# Nanobody substitutions against a blue copper domain protein

The target was a blue (type 1) copper domain-containing protein from Nitrososphaerota, possibly a single domain of it.

Target sequence: MKQTIKENTVDIVGIESPFFSPNIINVLPRQTITFDNIDGNQHTITSVKAGTIEPDGKFDSKLLAPGKKFEITLNEKGTYEYFCAVHPPMRGKIIIS

Starting nanobody binder, numbered sequentially along the chain: QVQLQESGGGLVQAGGSLRLSCAASGNISSILSRGWYRQAPGKEREFVAGIYRTNTFYADSVKGRFTISRDNAKNTVYLQMNSLKPEDTAVYYCAAYDGDAPRYYWGQGTQVTVSS

Structure prediction before any mutation:
């Protein structure tokens, strides 16, 4: 039996709540964070200024097709907010601590 | 390039209604979603309503009061704003998200002022 381990992974679930699973993830500095688009729609993972829809340039997957993954590494401790630019109500957070 | 032009803004009493229009022209072949945003004085621009394919989505502050729709033949998106409140006073921008760029394209904005 083969066991699959999903650490530091956010599933992009869809355009209905919960949008992302988990929608808040805690990760240590410099560890890889994987976004896995398991939805049938195209999405983005686009970093934004807290509480806004204004891109802040910290990361941007661009269009991420169904079944594709996006990986990032964040070194500075803090809270990073992101959204899907195609579907703005889809929001999530990364906490590096 | 995509050009977006808003119309329909104005002054209205609280409880009233307005309908905004946003006509798109230029090369729209890679536009994935259309939407409305607003910016009140001293605040950041915020999302109001969007449409992607057949799906509509709204900011919590406007759900049940605002309705987004589109007429593909006219390349135009509408925002029907009902039960307006003074808190809805803002410059309203239409936007189109170009998936190939990728980027948002923005209109010039239309002022909505809700009195009393």
């Amino acid at each position: 039996m083969k066991q699959t381990i999903k650490e530091n992974t956010v599933d992009i679930v869809g355009i209905e709540s919960p949008f992302f699973s988990p929608n808040i993830i805690n990760v240590l500095p410099r560890q890889t964070i994987t976004f896995d688009n398991i939805d049938g729609n195209q999405h983005t993972i686009t970093s934004v200024k807290a509480g806004t829809i204004e891109p802040d340039g910290k990361f941007d997957s661009k269009l991420l097709a169904p079944g594709k993954k996006f990986e990032i590494t964040l070194n500075e401790k803090g809270t990073y907010e992101y959204f899907c630019a195609v579907h703005p109500p889809m929001r999530g957070k990364i906490i590096i601590s | 390039q995509v050009q977006l032009q808003e119309s329909g803004g104005g002054l209205v009493q609280a409880g009233g209604s307005l309908r905004l229009s946003c006509a798109a022209s230029g090369n729209i072949s890679s536009i994935l979603s259309r939407g409305w945003y607003r910016q009140a004085p001293g605040k950041e621009r915020e999302f109001v309503a969007g449409i992607y394919r057949t799906n509509t989505f709204y900011a919590d502050s406007v759900k049940g009061r605002f309705t987004i729709s589109r007429d593909n033949a006219k390349n135009t998106v509408y925002l029907q704003m009902n039960s307006l409140k003074p808190e809805d006073t803002a410059v309203y921008y239409c936007a189109a998200y170009d998936g190939d760029a990728p980027r948002y394209y923005w209109g010039q904005g239309t002022q909505v002022t809700v009195s009393s």

All structures and outcomes below were computed rather than measured, and real binding may differ.

## Step 1: tyrosine 52 to asparagine

Binder Tyr52, in CDR2, rested against target Asn41, Val86 and His87. On this prediction, asparagine would make binding far weaker than in the starting design, which remained the current lead. The variant could not be placed reliably on the target. A short polar amide probably could not cover the surface that the ring had covered.

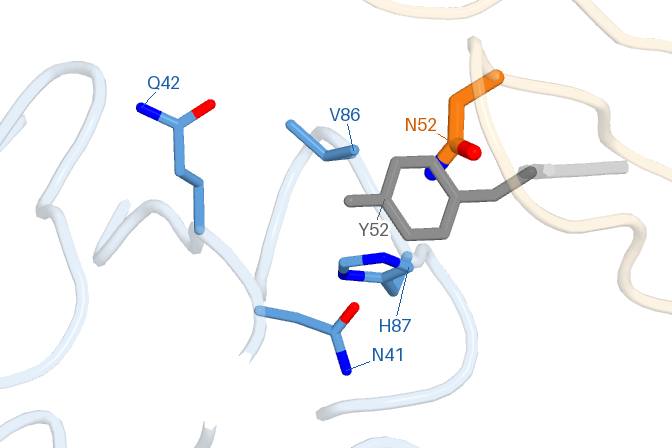
Tyrosine 52 (gray) to asparagine (orange), with target Asn41, Gln42, Val86 and His87 (blue). Here and below, any dashes link polar atoms that lie close in one sampled model; the discussion ignores those that don't recur across predictions.

## Step 2: serine 33 to threonine

Binder Ser33, in CDR1, hydrogen-bonded to the backbone of target Val86. Introducing threonine gave an improvement in predicted binding, and the variant became the current lead. Thr33 kept the bond and also pressed against Val86, although binder Phe57 lost contact with target Pro88. The extra methyl group likely added nonpolar contact without sacrificing the hydroxyl.

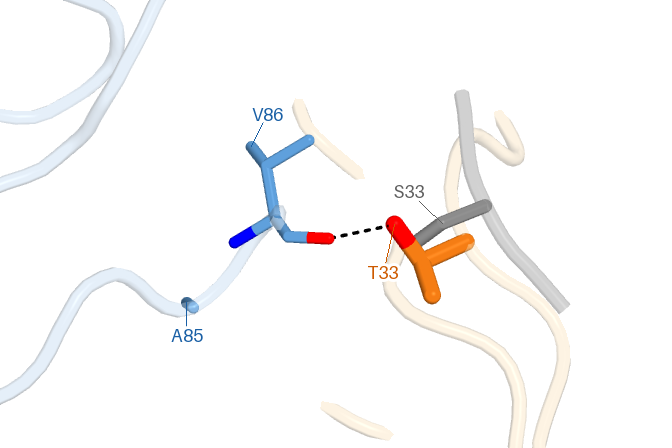
Serine 33 to threonine, with target Ala85 and Val86.

## Step 3: tyrosine 52 to leucine

In the new lead, binder Tyr52 hydrogen-bonded to target Gln42 and lay against Val86. The binder bearing leucine was predicted to hold the target less well than the current lead and was set aside. Leu52 only grazed Val86 and His87, and binder Asn55 parted from target Ile15. Hydrophobicity alone seemed insufficient without the reach and flat face of a ring.

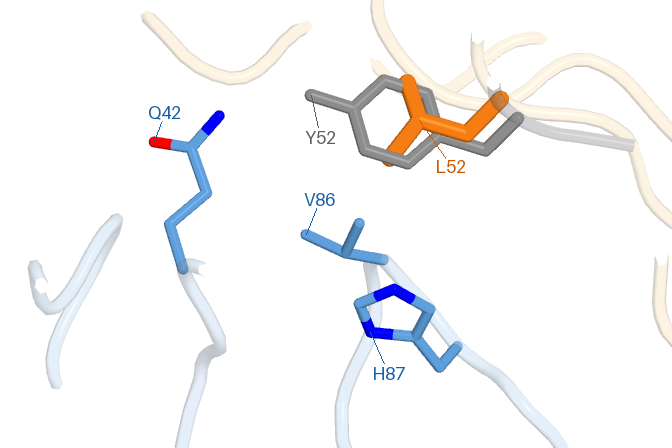
Tyrosine 52 to leucine, with target Gln42, Val86 and His87.

## Step 4: tyrosine 97 to histidine

Binder Tyr97, in CDR3, sat against target Ala85 and Val86. With histidine, the binder fell far short of the current lead in predicted binding, so tyrosine stayed.

His97 retained only Ala85, and the binder shifted. Its Tyr52 reached target Leu63, and its Gly99 and Asp100 backbones hydrogen-bonded to target Lys62. However, Thr33 lost its bond to target Val86, while binder Glu44 and Asn55 left target Thr52 and Ile15, respectively. The smaller, more polar ring probably filled this site poorly.

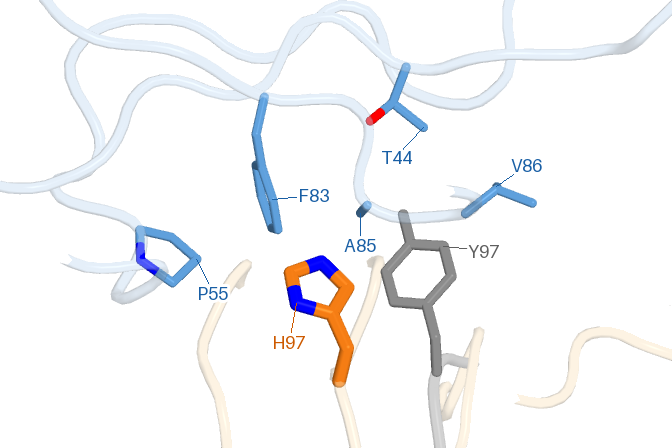
Tyrosine 97 to histidine, with target Pro55, Phe83, Ala85 and Val86.

## Step 5: arginine 53 to proline

Binder Arg53, in CDR2, had no persistent contact with the target. Per the model, proline moved binding neither appreciably up nor down relative to the current lead, and it was not adopted. Pro53 also stayed clear of the target, and the loop apparently tolerated its more restricted backbone.

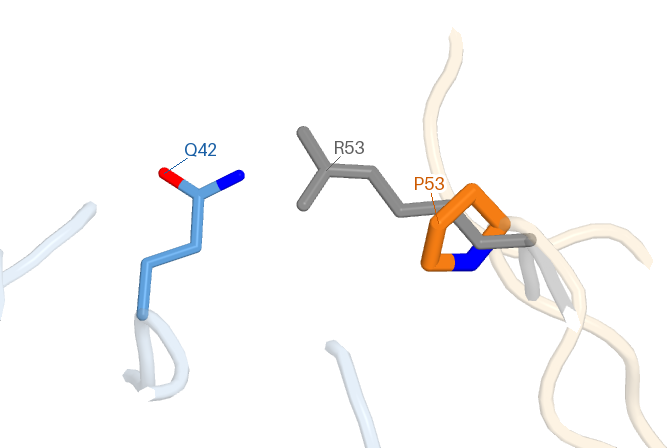
Arginine 53 to proline, with target Gln42.

## Step 6: tyrosine 104 to aspartate

Binder Tyr104, in CDR3, lay against target Phe83 and Ala85 and hydrogen-bonded to the Ala85 backbone. Aspartate was predicted to make binding much weaker, leaving the current lead unchanged. No dependable binding arrangement emerged. A short, charged side chain was probably a poor substitute for a ring on this nonpolar patch.

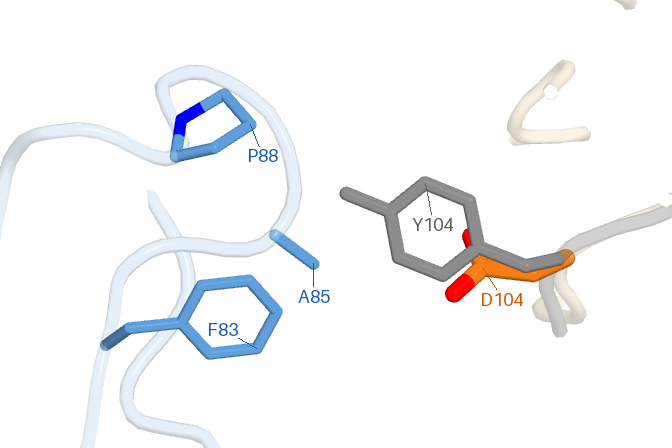
Tyrosine 104 to aspartate, overlaid on the earlier pose, with target Phe83, Ala85 and Pro88.

## Step 7: tyrosine 104 to glycine

Glycine removed the same binder side chain from its place beside target Phe83 and Ala85. The result was a steep decline in predicted binding, and the current lead stood. The binder's position was again uncertain. Since glycine brought no charge, loss of the ring may have been enough to explain both results, although added loop flexibility could have contributed here.

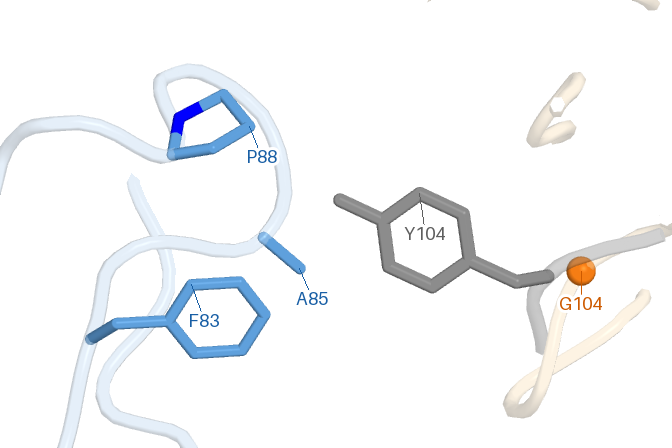
Tyrosine 104 to glycine, overlaid on the earlier pose, with target Phe83, Ala85 and Pro88.

## Step 8: tyrosine 104 to phenylalanine

Phenylalanine removed only the hydroxyl from binder Tyr104, the residue that touched target Phe83 and bonded to the Ala85 backbone. This variant was expected to bind better than the current lead and replaced it.

The binder shifted, and Phe104 settled against target Ile53 and Phe83, giving up Ala85. Binder Phe57 reached target Ile15, and the Gly99 and Asp100 backbones hydrogen-bonded to target Lys62. The Thr33 bond to target Val86 was lost, as were the contacts of binder Glu44 with target Thr52 and binder Asn55 with target Ile15. Dropping the hydroxyl may have freed the ring to find a better hydrophobic seat. Similar peripheral changes had accompanied histidine 97, so those alone were unlikely to explain the gain.

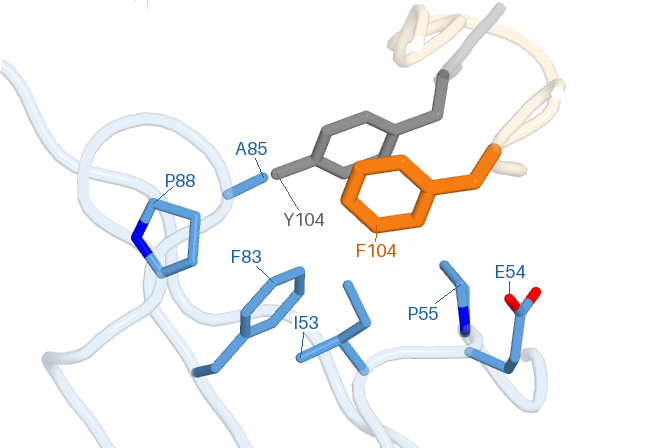
Tyrosine 104 to phenylalanine, with target Ile53, Pro55, Phe83 and Ala85.

## Step 9: arginine 103 to phenylalanine

Binder Arg103, in CDR3, only brushed target Pro55. With phenylalanine, the binder greatly underperformed the current lead in the prediction, and arginine was kept. The model found no trustworthy placement for the variant. Such a marginal contact did not explain the size of the loss, which may have reflected a change in the shape of CDR3.

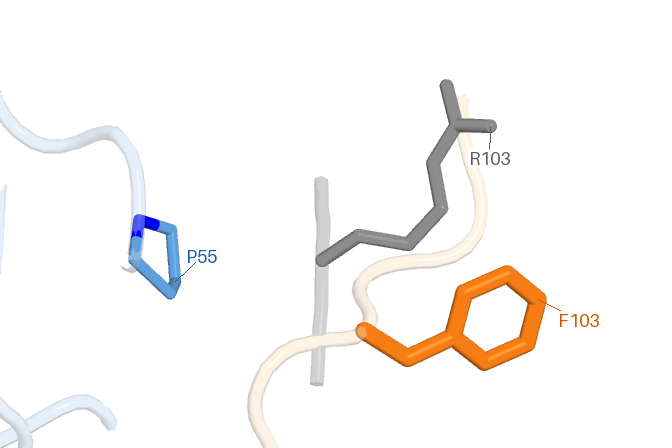
Arginine 103 to phenylalanine, with target Pro55.

## Step 10: asparagine 55 to arginine

Binder Asn55, in CDR2, no longer touched the target consistently. After substitution with arginine, modelled binding stayed about level with the current lead, which was retained. Arg55 did form a hydrogen bond to target Asn41. A bond at the rim of an interface competes with water and restrains a flexible side chain, which may be why it brought no evident benefit.

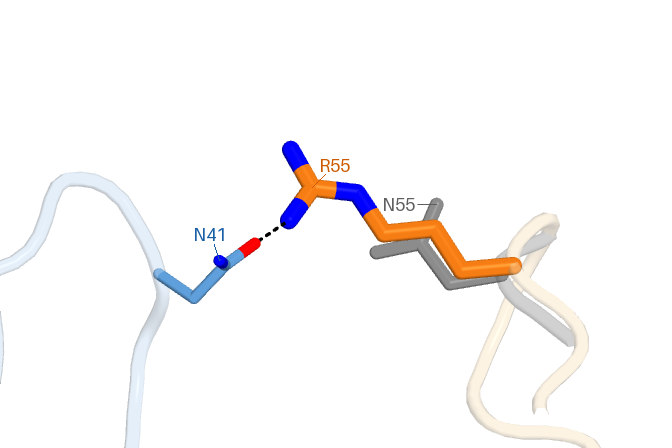
Asparagine 55 to arginine, with target Asn41.

## Step 11: arginine 53 to glutamate

Binder Arg53 by now made glancing contact with target Gln42. On this prediction, glutamate would strengthen binding, and the variant became the current lead. Glu53 had no lasting contact with the target, so direct interactions did not account for the gain. The charge reversal may have acted at longer range or on the loop itself. Proline's earlier neutral result suggested that removing arginine was not enough, though it came from a different lead.

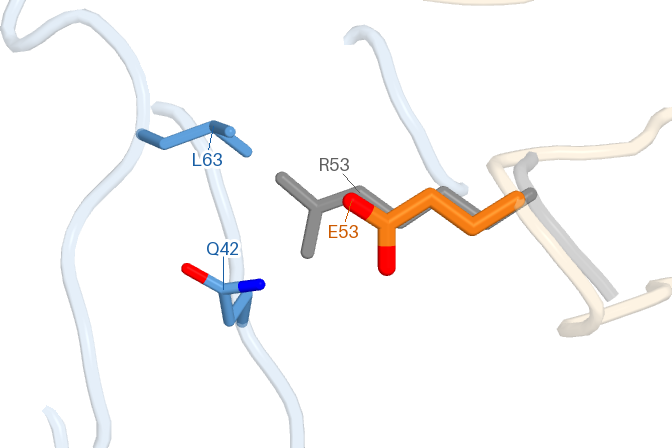
Arginine 53 to glutamate, with target Gln42 and Leu63.

## Step 12: arginine 103 to tryptophan

Binder Arg103 still skimmed target Pro55. Introducing tryptophan brought a large drop in predicted binding, and the current lead was unchanged. As with phenylalanine, the complex could not be modelled with confidence. The position appeared to disfavor bulky aromatics or to need something arginine supplied, but the contacts did not reveal which.

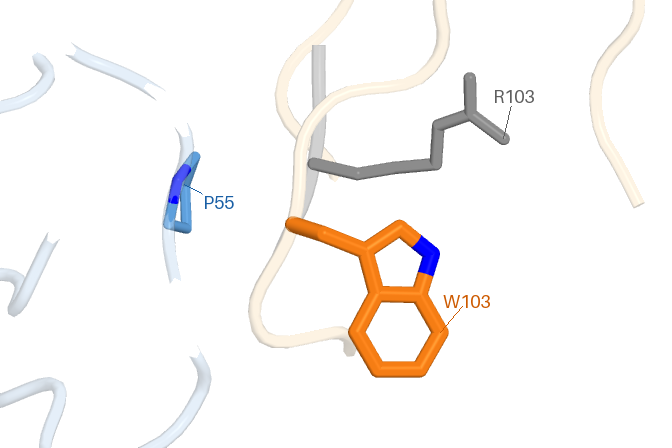
Arginine 103 to tryptophan, with target Pro55.

## Step 13: tyrosine 97 to valine

In the current lead, binder Tyr97 spanned target Pro55 and Ala85. The binder bearing valine was predicted to attach far less well and was not carried forward.

Val97 touched only Ala85. Binder Thr33 regained its bond to the target Val86 backbone, but binder Tyr52, Phe57 and Gly99 lost their respective contacts with target Leu63, Ile15 and Lys62. Valine was probably too short to bridge the site, with consequences across the interface.

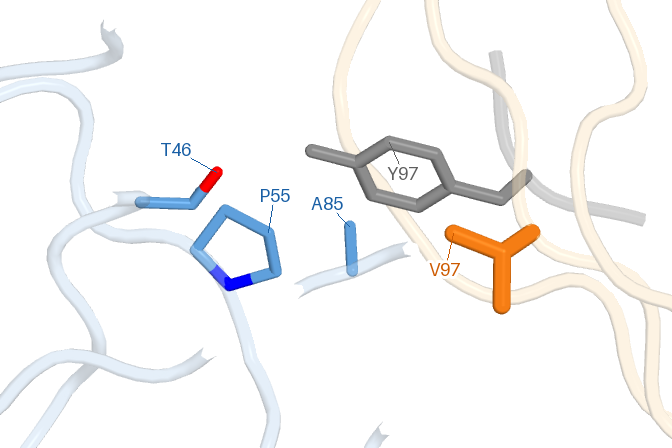
Tyrosine 97 to valine, with target Thr46, Pro55 and Ala85.

## Step 14: proline 102 to tyrosine

Binder Pro102, in CDR3, nestled against target Pro55. The tyrosine variant ranked well below the current lead in predicted binding, so proline stayed.

Tyr102 lay against target Lys62 and Leu63 instead, and the binder moved. Binder Tyr52 lost target Leu63, Phe57 lost target Ile15, and Tyr97 lost target Pro55. The large ring appeared to make its contacts at the expense of existing ones, and proline's rigidity may also have helped to shape the loop.

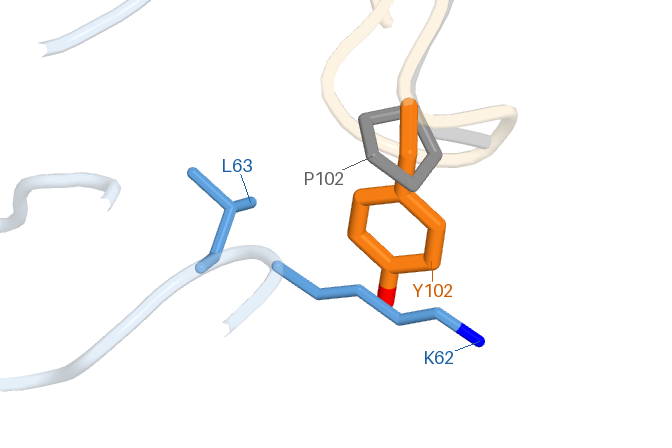
Proline 102 to tyrosine, with the earlier binder overlaid on the new pose, beside target Lys62 and Leu63.

## Step 15: tyrosine 52 to tryptophan

Binder Tyr52 hydrogen-bonded to target Gln42 and leaned on Leu63 and Val86. Per the model, tryptophan left binding roughly where it was, and the current lead was kept. Trp52 lay against all of these residues without the hydrogen bond, and binder Leu32 gained contact with target Val86. The site evidently had room for a larger ring, whose added surface may have offset the lost bond.

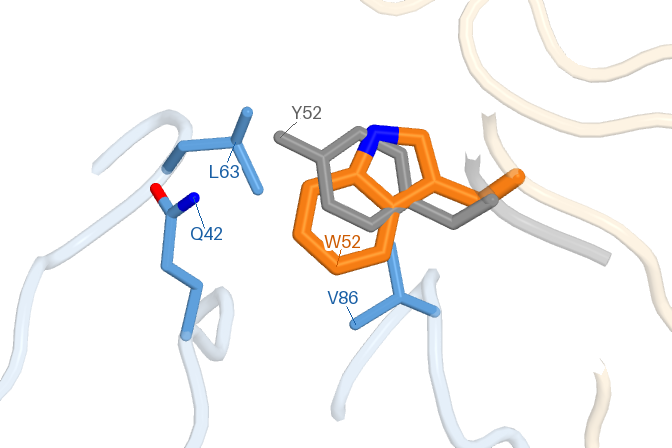
Tyrosine 52 to tryptophan, with target Gln42, Leu63 and Val86.

## Step 16: tyrosine 97 to leucine

Leucine replaced the binder ring that bridged target Pro55 and Ala85. It was predicted to weaken binding greatly, and the current lead stood. The variant had no well-defined position on the target. Although longer than valine, leucine presumably still lacked the length and flat shape that this site favored.

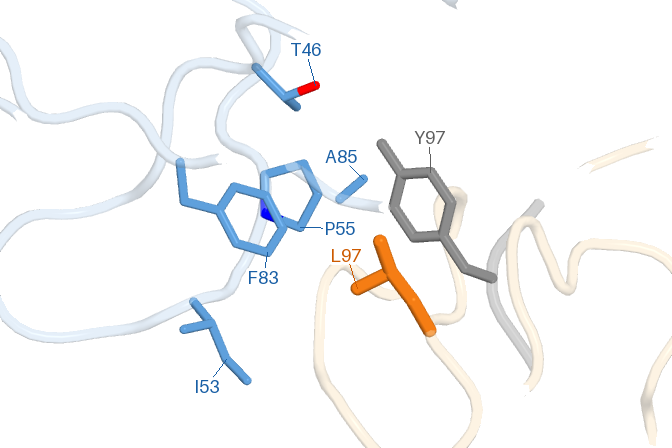
Tyrosine 97 to leucine, with target Ile53, Pro55, Phe83 and Ala85.

## Step 17: tyrosine 97 to serine

Serine put a small hydroxyl-bearing side chain in place of binder Tyr97, between target Pro55 and Ala85. A sharp fall in predicted binding followed, so tyrosine was again retained. The binder could not be positioned reliably. Together with histidine, valine and leucine, this suggested that neither polarity nor hydrophobicity could stand in for a full-sized aromatic ring.

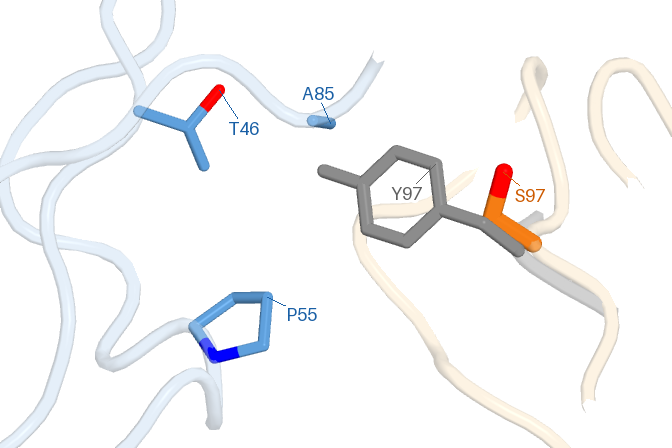
Tyrosine 97 to serine, overlaid on the earlier pose, with target Thr46, Pro55 and Ala85.

## Step 18: tyrosine 52 to phenylalanine

Phenylalanine removed the hydroxyl from binder Tyr52, which bonded to target Gln42 and rested on Leu63 and Val86. This binder was predicted to grip the target better than the current lead and took its place.

Phe52 kept the Leu63 and Val86 contacts and lay against Gln42 without a hydrogen bond. That bond may not have repaid the cost of stripping water from the hydroxyl. Across the variants at this position, an aromatic ring seemed to matter most, with phenylalanine fitting better than the bulkier tryptophan.

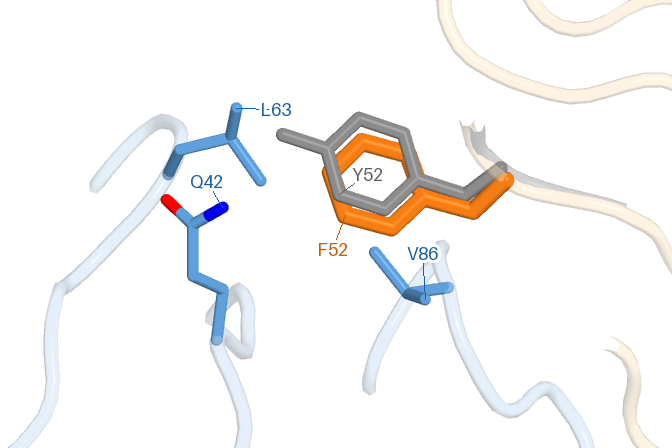
Tyrosine 52 to phenylalanine, with target Gln42, Leu63 and Val86.

## The final design

The best design combined serine 33 to threonine, tyrosine 52 to phenylalanine, arginine 53 to glutamate and tyrosine 104 to phenylalanine. Its interface was modelled with confidence, and it was predicted to bind far better than the starting nanobody.

Final sequence: QVQLQESGGGLVQAGGSLRLSCAASGNISSILTRGWYRQAPGKEREFVAGIFETNTFYADSVKGRFTISRDNAKNTVYLQMNSLKPEDTAVYYCAAYDGDAPRFYWGQGTQVTVSS

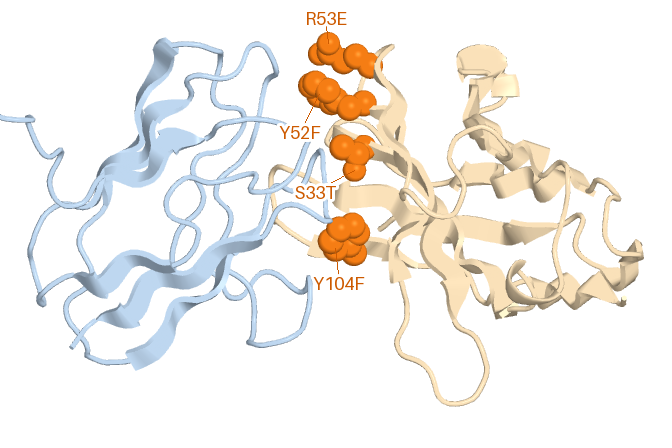
The whole final complex, with the target in pale blue, the binder in pale orange and the substituted side chains as orange spheres.

## What the predictions favored

The predictions favored aromatic side chains on a largely nonpolar, loop-rich face of the target. Binder position 52 did best with phenylalanine against target Gln42, Leu63 and Val86, and position 104 with phenylalanine against target Ile53 and Phe83. At both, the plain ring was preferred to a hydrogen-bonding tyrosine. Position 97 favored tyrosine across target Pro55 and Ala85, although phenylalanine was not tried there. Threonine suited position 33 beside target Val86, proline suited position 102 against target Pro55, and glutamate was favored at 53 for reasons the contacts did not show.

Untested binder residues completed the interface: Leu32 on target Leu63, framework Tyr37 and Trp106 on Ile53, framework Phe47 on Pro88 and Pro89, and Phe57 on Ile15, His87 and Pro89. The binder's Gly99 and Asp100 backbones bonded to target Lys62.

The predictions argued against replacing the rings at 52, 97 or 104 with smaller side chains, whether polar or aliphatic, and against putting bulky aromatics at 102 or 103. Extra contacts at the rim, such as the hydrogen bond from Arg55, were not enough on their own to improve predicted binding.